Substitutions in an antibody Fv against a DUF3791 domain-containing protein

The target is a DUF3791 domain-containing protein from Cloacibacillus porcorum: MKIGYNFYEINTHYEEAGGVDRLEKKAEFVSSCIEAYKVRHAMKGADAANMFEKEGVLDYLIDGYDVLHTQSLEYVIDEIELYLKKRGAVR

The starting Fv and first baseline, numbered sequentially along each chain: VH: EVQLQQSGAELVKAGASVKLSCPASGLTSTKYWMHWVKQRPEQGLEWIGRIYPKDGDTKFDPKFQGKATITADTSSNTAYLQLSSLTSEDTAVYYCARTQSGSLAYWGQGTTLTVSS VL: DIQMTQSSSSFSVSLGDRVTITCKATEDVVFRLAWYQQKPGSAPRLLISGTSTLRTGVPSRFSGSGSGKDYTLSITSLQTEDVATYYCQQNLGVVSTFGGGTKLEIK

The predicted pose of the binder on its target:
């Protein structure tokens, strides 16, 4: 069961001036966030990944990569929760 | 390559309803949002709403609640905008647009709707 | 719902100018801000997503910046093909909204 995004999936969704290495780092970061979010919220299967794609969390993480990837994973998951609240995605 | 091929101009009488279509080609996934945008003559862009065709989840600007209905048919890769109780204020170009990276990367050419009295 | 304001509805510009178009949100939009160009008779064209990410094929003289409630689109060395109307859009909230547009006109 796929629980994160690989390099090919990120490359097909996003255009990236920083080249292949930067895309790979972003894909690794996104995958870590999906897994951590899934664990914190006890989500099943690919539900976290599907929600991240649908609700724009992928876009948020990619657009904010330069700042967010330097933070602890715990902090980033807190920021994702705040983002989802502002978007009205969580009930 | 994603292409959104909207139908041509519509002329419809006030009080009637119309259903505009946005057939898409080049889609390999159902994981995208389709949006509808209104532009009256010489005016700005107004966001109407969006639909996630995979699960039918739909959101609207409150200004269009009761006026607009958005649906999608995944078997034909077509999104629809239905406008009810048409008035002259509904005369506009209507665009469909599809997201990539959270923004409207692919736009249809627009359908001009003219509401006659 | 989040409202977007573009304070100038039009600018008179000259070729080669540096042009800055501003967009202000009523709430922090957390970089979920896009810029579109529209020429008469055509659909809008996405220029910039995520505040500053240039769409492939968009000339490098375009740039975007901003944070919180305040965002800008900049065009350096204006060209004739840049004469158009520019819209911002927030795509954070449940309801997405466009700014009112800023039209560039040649002096």
């Amino acid at each position: 069961m796929k629980i994160g995004y690989n390099f090919y999936e990120i490359n097909t969704h996003y255009e990236e001036a920083g080249g292949v290495d930067r895309l790979e780092k972003k894909a690794e970061f996104v995958s870590s966030c999906i897994e951590a979010y899934k664990v914190r919220h006890a989500m099943k299967g690919a539900d976290a990944a599907n929600m991240f794609e649908k609700e724009g969390v992928l876009d948020y993480l990619i657009d904010g990569y330069d700042v967010l990837h330097t933070q602890s994973l715990e902090y980033v998951i807190d920021e994702i929760e705040l983002y989802l609240k502002k978007r009205g995605a969580v009930r | 390559e994603v292409q959104l091929q909207q139908s041509g101009a519509e002329l419809v009488k006030a009080g009637a309803s119309v259903k505009l279509s946005c057939p898409a080609s080049g889609l390999t996934s159902t994981k995208y949002w389709m949006h509808w945008v209104k532009q009256r003559p010489e005016q700005g862009l107004e966001w109407i709403g969006r639909i996630y065709p995979k699960d039918g989840d739909t959101k609207f600007d409150p200004k269009f609640q009761g006026k607009a209905t958005i649906t999608a048919d995944t078997s034909s890769n077509t999104a629809y905008l239905q406008l009810s109780s048409l008035t002259s204020e509904d005369t506009a170009v209507y665009y469909c647009a599809r997201t990539q990276s959270g923004s409207l990367a692919y736009w249809g050419q627009g359908t001009t709707l003219t509401v006659s009295s | 719902d989040i409202q977007m304001t573009q304070s100038s509805s039009s600018f008179s510009v000259s070729l080669g100018d540096r042009v800055t178009i501003t967009c202000k949100a009523t709430e922090d939009v957390v970089f979920r801000l896009a810029w579109y160009q529209q020429k008469p008779g055509s659909a809008p064209r996405l220029l910039i997503s995520g505040t500053s990410t240039l769409r492939t094929g968009v000339p490098s003289r375009f740039s975007g910046s901003g944070s919180g409630k305040d965002y800008t689109l900049s065009i350096t060395s204006l060209q004739t093909e840049d004469v158009a109307t520019y819209y911002c859009q927030q795509n954070l909230g449940v309801v997405s909204t466009f700014g009112g547009g800023t039209k560039l006109e040649i002096k």

All structures and binding outcomes here are computed predictions, not laboratory measurements.

Step 1 is heavy-chain Y52E/D57E, which in this model appears to leave the binder far worse at binding. In the baseline, both residues lie against target K54, and D57 forms a salt bridge with it while sitting near target E55. The variant cannot be placed reliably, so its contacts are unknown. Losing an aromatic ring and adding negative charge near E55 are plausible causes.

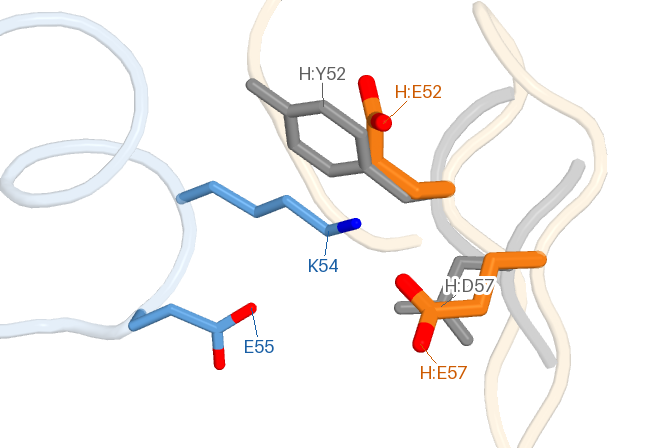
Heavy-chain Y52E/D57E laid onto the earlier pose beside target K54 and E55, with old side chains gray, new ones orange and target residues blue. Each close-up shows one of several predicted models, with close polar atoms joined by dashes; the text goes by what most predictions agree on, which may be fewer bonds.

What light-chain R32K/G93V produces in step 2 is essentially unaltered predicted binding. Position 32 gives up packing against target Y83 for a salt bridge to target D59. Valine rests against target K86, which glycine only grazed, and light-chain N91 gains a hydrogen bond to target R87. These gains may offset the loss, and the baseline stays.

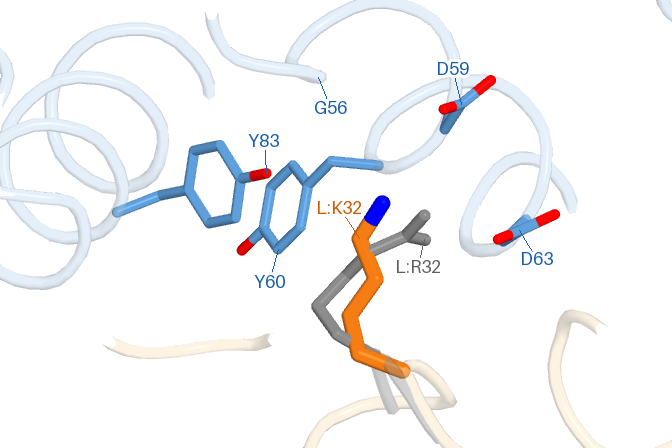
Light-chain R32K with target D59, Y60, D63 and Y83.

For step 3, I'd call heavy-chain K31V with light-chain G50N neutral for predicted binding. Valine still lies against target E53 but cannot form the lysine's salt bridge. Asparagine packs and hydrogen-bonds with target D63, which glycine scarcely reached, and light-chain V30 picks up target K86. This looks like an even trade, and neither substitution is kept.

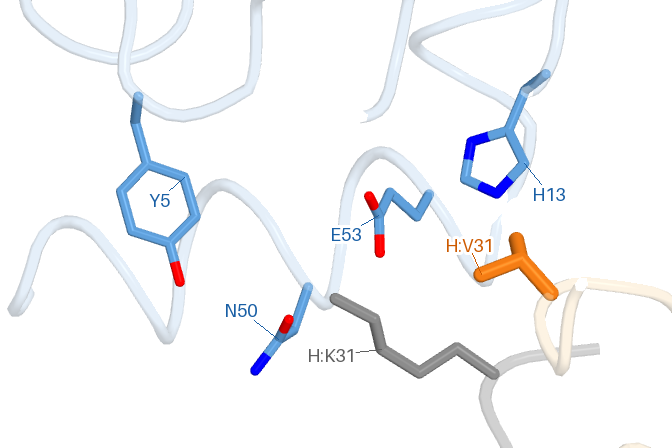
Heavy-chain K31V with target N50 and E53.

In step 4, the predicted affinity of the variant with heavy-chain D55N and light-chain L92P comes out far behind the baseline. D55 forms a salt bridge with target K54, while L92 lies against target Y83 and K86 and hydrogen-bonds through its backbone to target R87. Asparagine removes the charge and proline constrains the backbone. Either could be responsible, and the variant has no dependable pose to inspect.

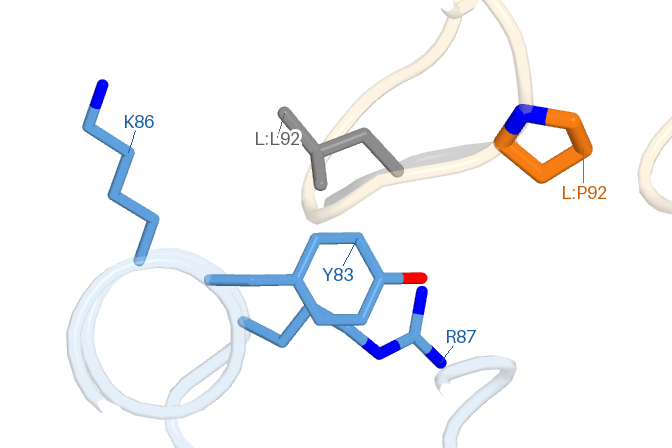
Light-chain L92P with target Y83, K86 and R87.

When you put light-chain T56S into the binder in step 5, predicted affinity holds. Threonine rests against target E15, whereas serine, a methyl group smaller, keeps no consistent contact. That packing seems to contribute little, and the baseline retains threonine.

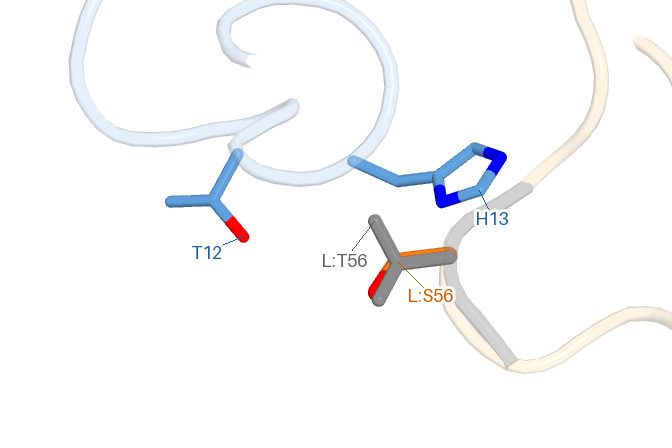
Light-chain T56S with target T12 and H13, the old binder laid onto the new pose.

It would seem that step 6, heavy-chain K31R/Y52Q, leaves modelled affinity far lower. In the baseline, K31 pairs with target E53 and Y52 lies against target K54; the variant's placement is uncertain. Arginine preserves the charge, and position 31 accepted valine in step 3, so suspicion falls on the lost tyrosine, although this pair does not isolate it.

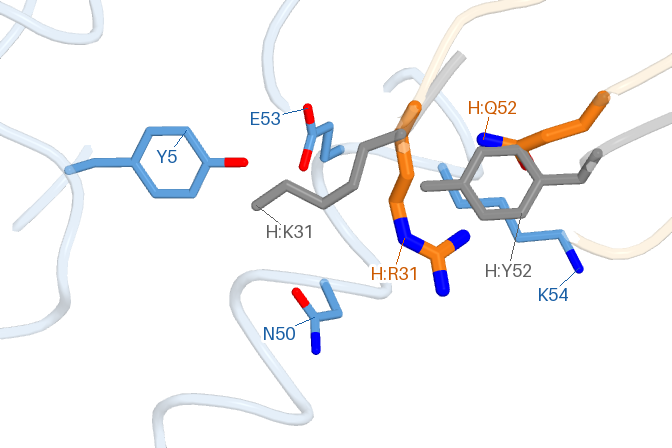
Heavy-chain K31R/Y52Q with target N50, E53 and K54.

Step 7, light-chain L92Y, appears in this model to make the binder better at binding. Tyrosine keeps leucine's packing against target Y83 and K86 and extends it to target Y60, though the backbone hydrogen bond to target R87 goes. Light-chain E27 gains a salt bridge to K86, while light-chain R32 leaves Y83. A broad aromatic ring probably suits this patch of two tyrosines. The variant becomes the baseline.

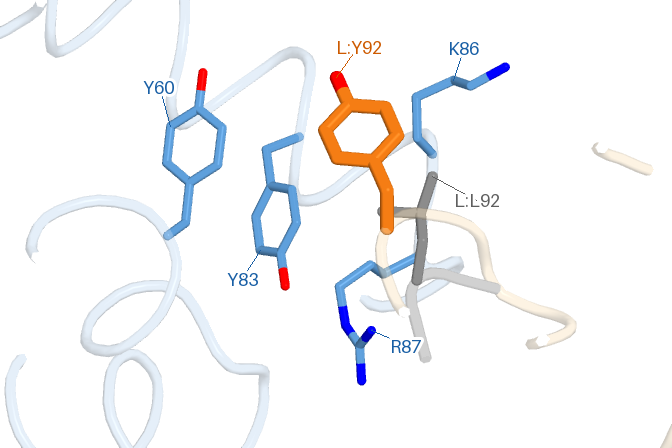
Light-chain L92Y with target Y60, Y83, K86 and R87.

In step 8, heavy-chain S101K with light-chain R32S produces weaker predicted binding. Lysine stays against target Y14 but lacks serine's hydrogen bond to the backbone of target H13. In the current baseline, R32 packs against target D59 and Y60 and forms salt bridges with target D59 and D63; S32 merely brushes target Y83. Removing a positive charge from this acidic patch is a likely cost, though both substitutions may contribute.

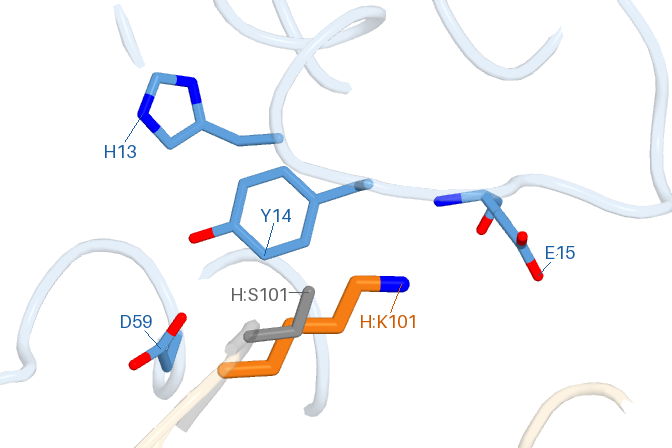
Heavy-chain S101K with target H13, Y14, E15 and D59.

I'd call step 9, light-chain L54N/Y92N, a loser for predicted binding. Position 54 only swaps a glancing contact with target E15 for one with target A17. N92 recovers the backbone hydrogen bond to target R87 but forfeits packing against target Y60, Y83 and K86, and the light-chain E27 salt bridge disappears. The hydrogen bond seems a poor exchange for the ring.

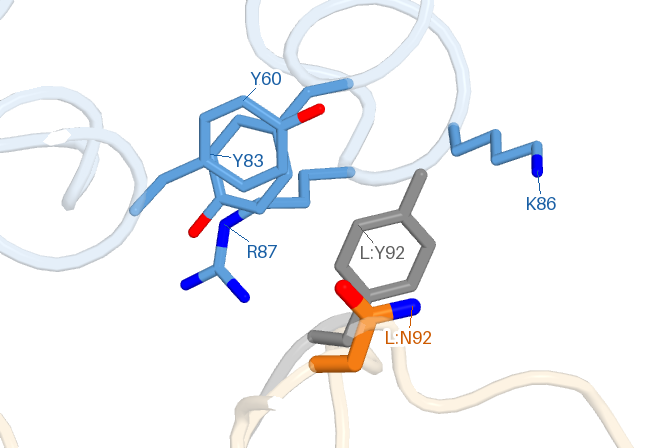
Light-chain Y92N with target Y60, Y83, K86 and R87.

Set against the baseline, the computed affinity of heavy-chain Y52E/G102S in step 10 comes out far behind. The residues replaced are the tyrosine against target K54 and a glycine at the edge of target D59. No trustworthy pose emerges, so serine's effect is unknown, but the result resembles both earlier replacements of Y52.

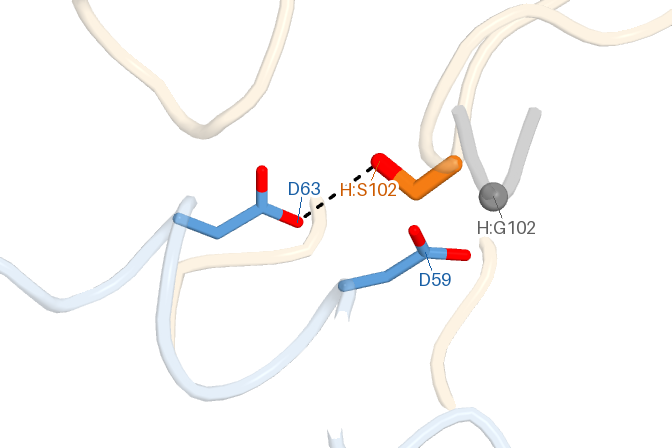
Heavy-chain G102S with target D59 and D63.

When you introduce heavy-chain G102R and light-chain Y92P in step 11, predicted affinity falls. Arginine reaches further than glycine, lying against target D59 and D63 and forming a salt bridge with the latter. Proline only skims target Y83 and R87, and light-chain E27 again loses target K86. The new charge pair apparently cannot make up for the tyrosine's packing.

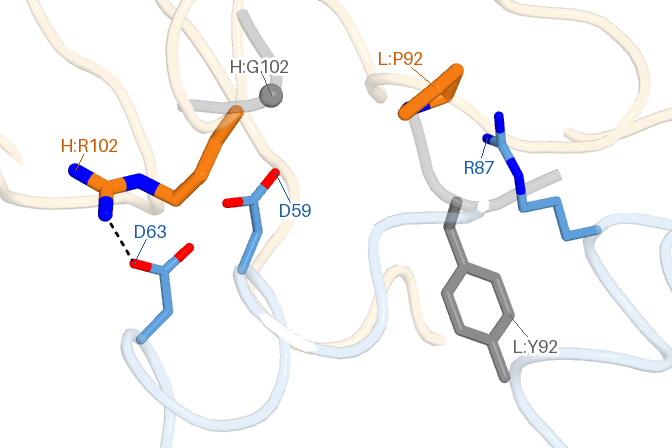
Heavy-chain G102R and light-chain Y92P with target D59, D63 and R87, the old binder laid onto the new pose.

Step 12, light-chain N91D, would seem to leave predicted affinity about where it was. Aspartate keeps the backbone hydrogen bond to target R87 and adds a salt bridge to it. The contacts do not explain why this brings no gain, and N91 stays.

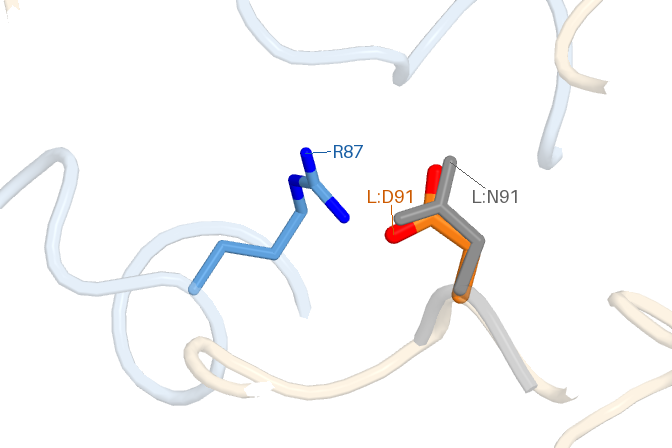
Light-chain N91D with target R87.

In this model, step 13, heavy-chain W33Y with light-chain F31L, appears to leave the binder far worse at binding. Like tryptophan, Y33 lies against target K54 and hydrogen-bonds to its backbone. F31 covers target D63, G64 and V67, whereas leucine hardly reaches the first two. A flat ring may suit the helix surface left open by G64, but the smaller ring at heavy-chain position 33 could also matter.

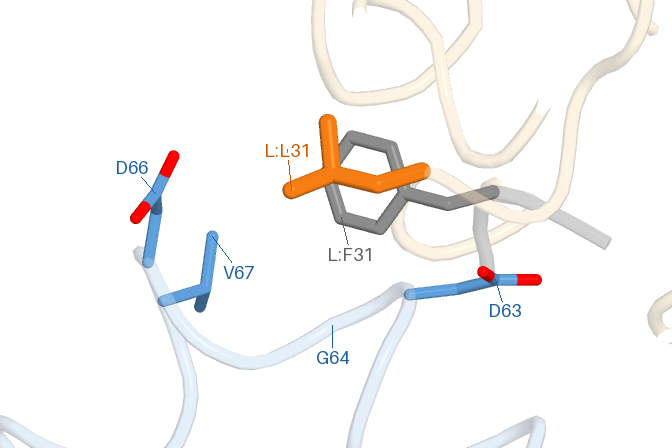
Light-chain F31L with target D63, G64 and V67.

What heavy-chain Y52V produces in step 14 is far weaker predicted binding. Valine makes no lasting contact where tyrosine met target K54. Heavy-chain W33 also loses its hydrogen bond and packing with K54, and heavy-chain D57 loses its packing there, while light-chain T53 gains a contact with target E16. This single substitution isolates Y52 and suggests that its ring holds together the whole cluster around the lysine.

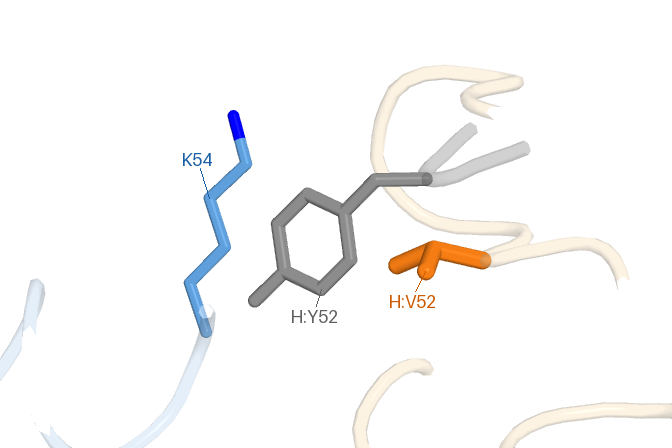
Heavy-chain Y52V with target K54.

I'd call step 15, heavy-chain Q100L with light-chain V94A, a winner for predicted binding. Where glutamine only grazed target H13, leucine lies against target E9, H13 and Y14 and makes a backbone hydrogen bond to Y14. Light-chain L46, S49 and T53 also close around Y14, although heavy-chain S101 loses its hydrogen bond to H13. Alanine keeps valine's contact with target R87 but not its backbone hydrogen bond with target K86. Better burial of Y14 is a plausible explanation, but neither substitution is tested alone. Both enter the baseline.

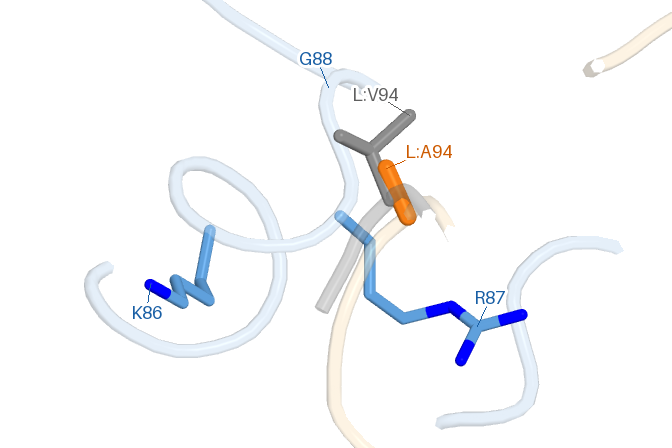
Light-chain V94A with target K86, R87 and G88.

In step 16, the predicted affinity of light-chain V30S/G93A comes out ahead of the baseline. Serine lies against target Y60 as valine did. Alanine turns glycine's marginal contacts into packing against target K86 and a backbone hydrogen bond to target R87, and light-chain N91 and Y92 each gain a hydrogen bond to R87. The methyl group may settle the loop. However, valine also reached K86 in step 2 without a net gain, so size, context or S30 may matter. Both substitutions are kept.

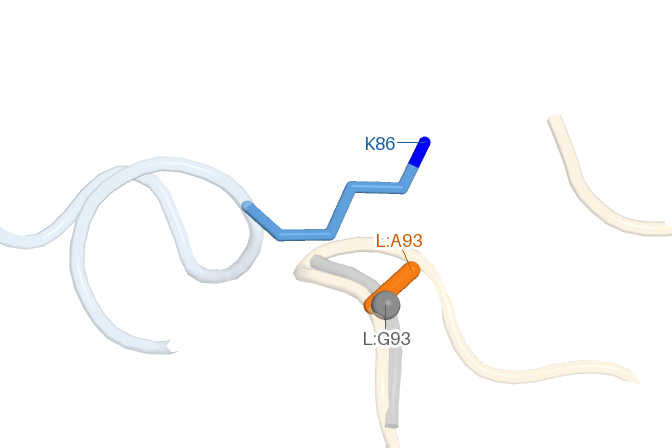
Light-chain G93A with target K86.

The best design carries heavy-chain Q100L and light-chain V30S/L92Y/G93A/V94A, and is predicted to bind far better than the start, with a confidently modelled interface: VH: EVQLQQSGAELVKAGASVKLSCPASGLTSTKYWMHWVKQRPEQGLEWIGRIYPKDGDTKFDPKFQGKATITADTSSNTAYLQLSSLTSEDTAVYYCARTLSGSLAYWGQGTTLTVSS VL: DIQMTQSSSSFSVSLGDRVTITCKATEDVSFRLAWYQQKPGSAPRLLISGTSTLRTGVPSRFSGSGSGKDYTLSITSLQTEDVATYYCQQNYAAVSTFGGGTKLEIK

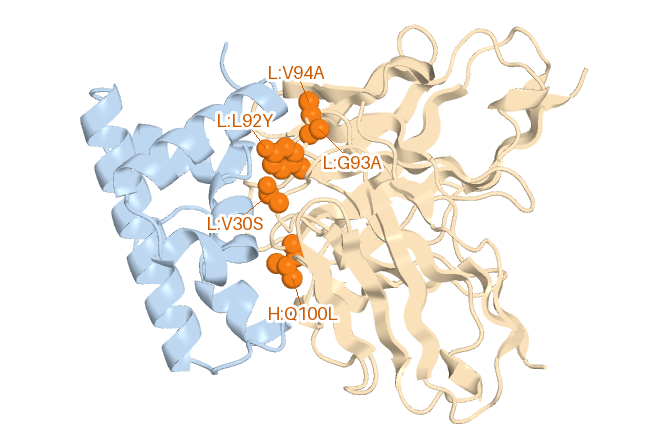
The final complex, with the target pale blue, the binder pale orange and side chains that differ from the start as orange spheres.

Against this target, the predictions favor aromatic and acidic side chains around target K54: heavy-chain W33, Y52, D55 and D57, with the clearest evidence for Y52. They also favor tyrosine at light-chain position 92, spanning target Y60, Y83 and K86. Paired substitutions give more tentative support to alanines at light-chain positions 93 and 94 beside target K86 and R87, serine at light-chain position 30, and leucine at heavy-chain position 100 against target Y14. The same caution applies to keeping the ring of light-chain F31 over target G64 and the positive charge of light-chain R32 near target D59 and D63.

The predictions disfavor glutamate, glutamine or valine in place of heavy-chain Y52, and variants with proline or asparagine at light-chain position 92. Extra salt bridges bring no net predicted gain in the variants that place one at light-chain position 32 or 91 or heavy-chain position 102. The designs that advance instead add close packing while leaving the cluster around target K54 intact.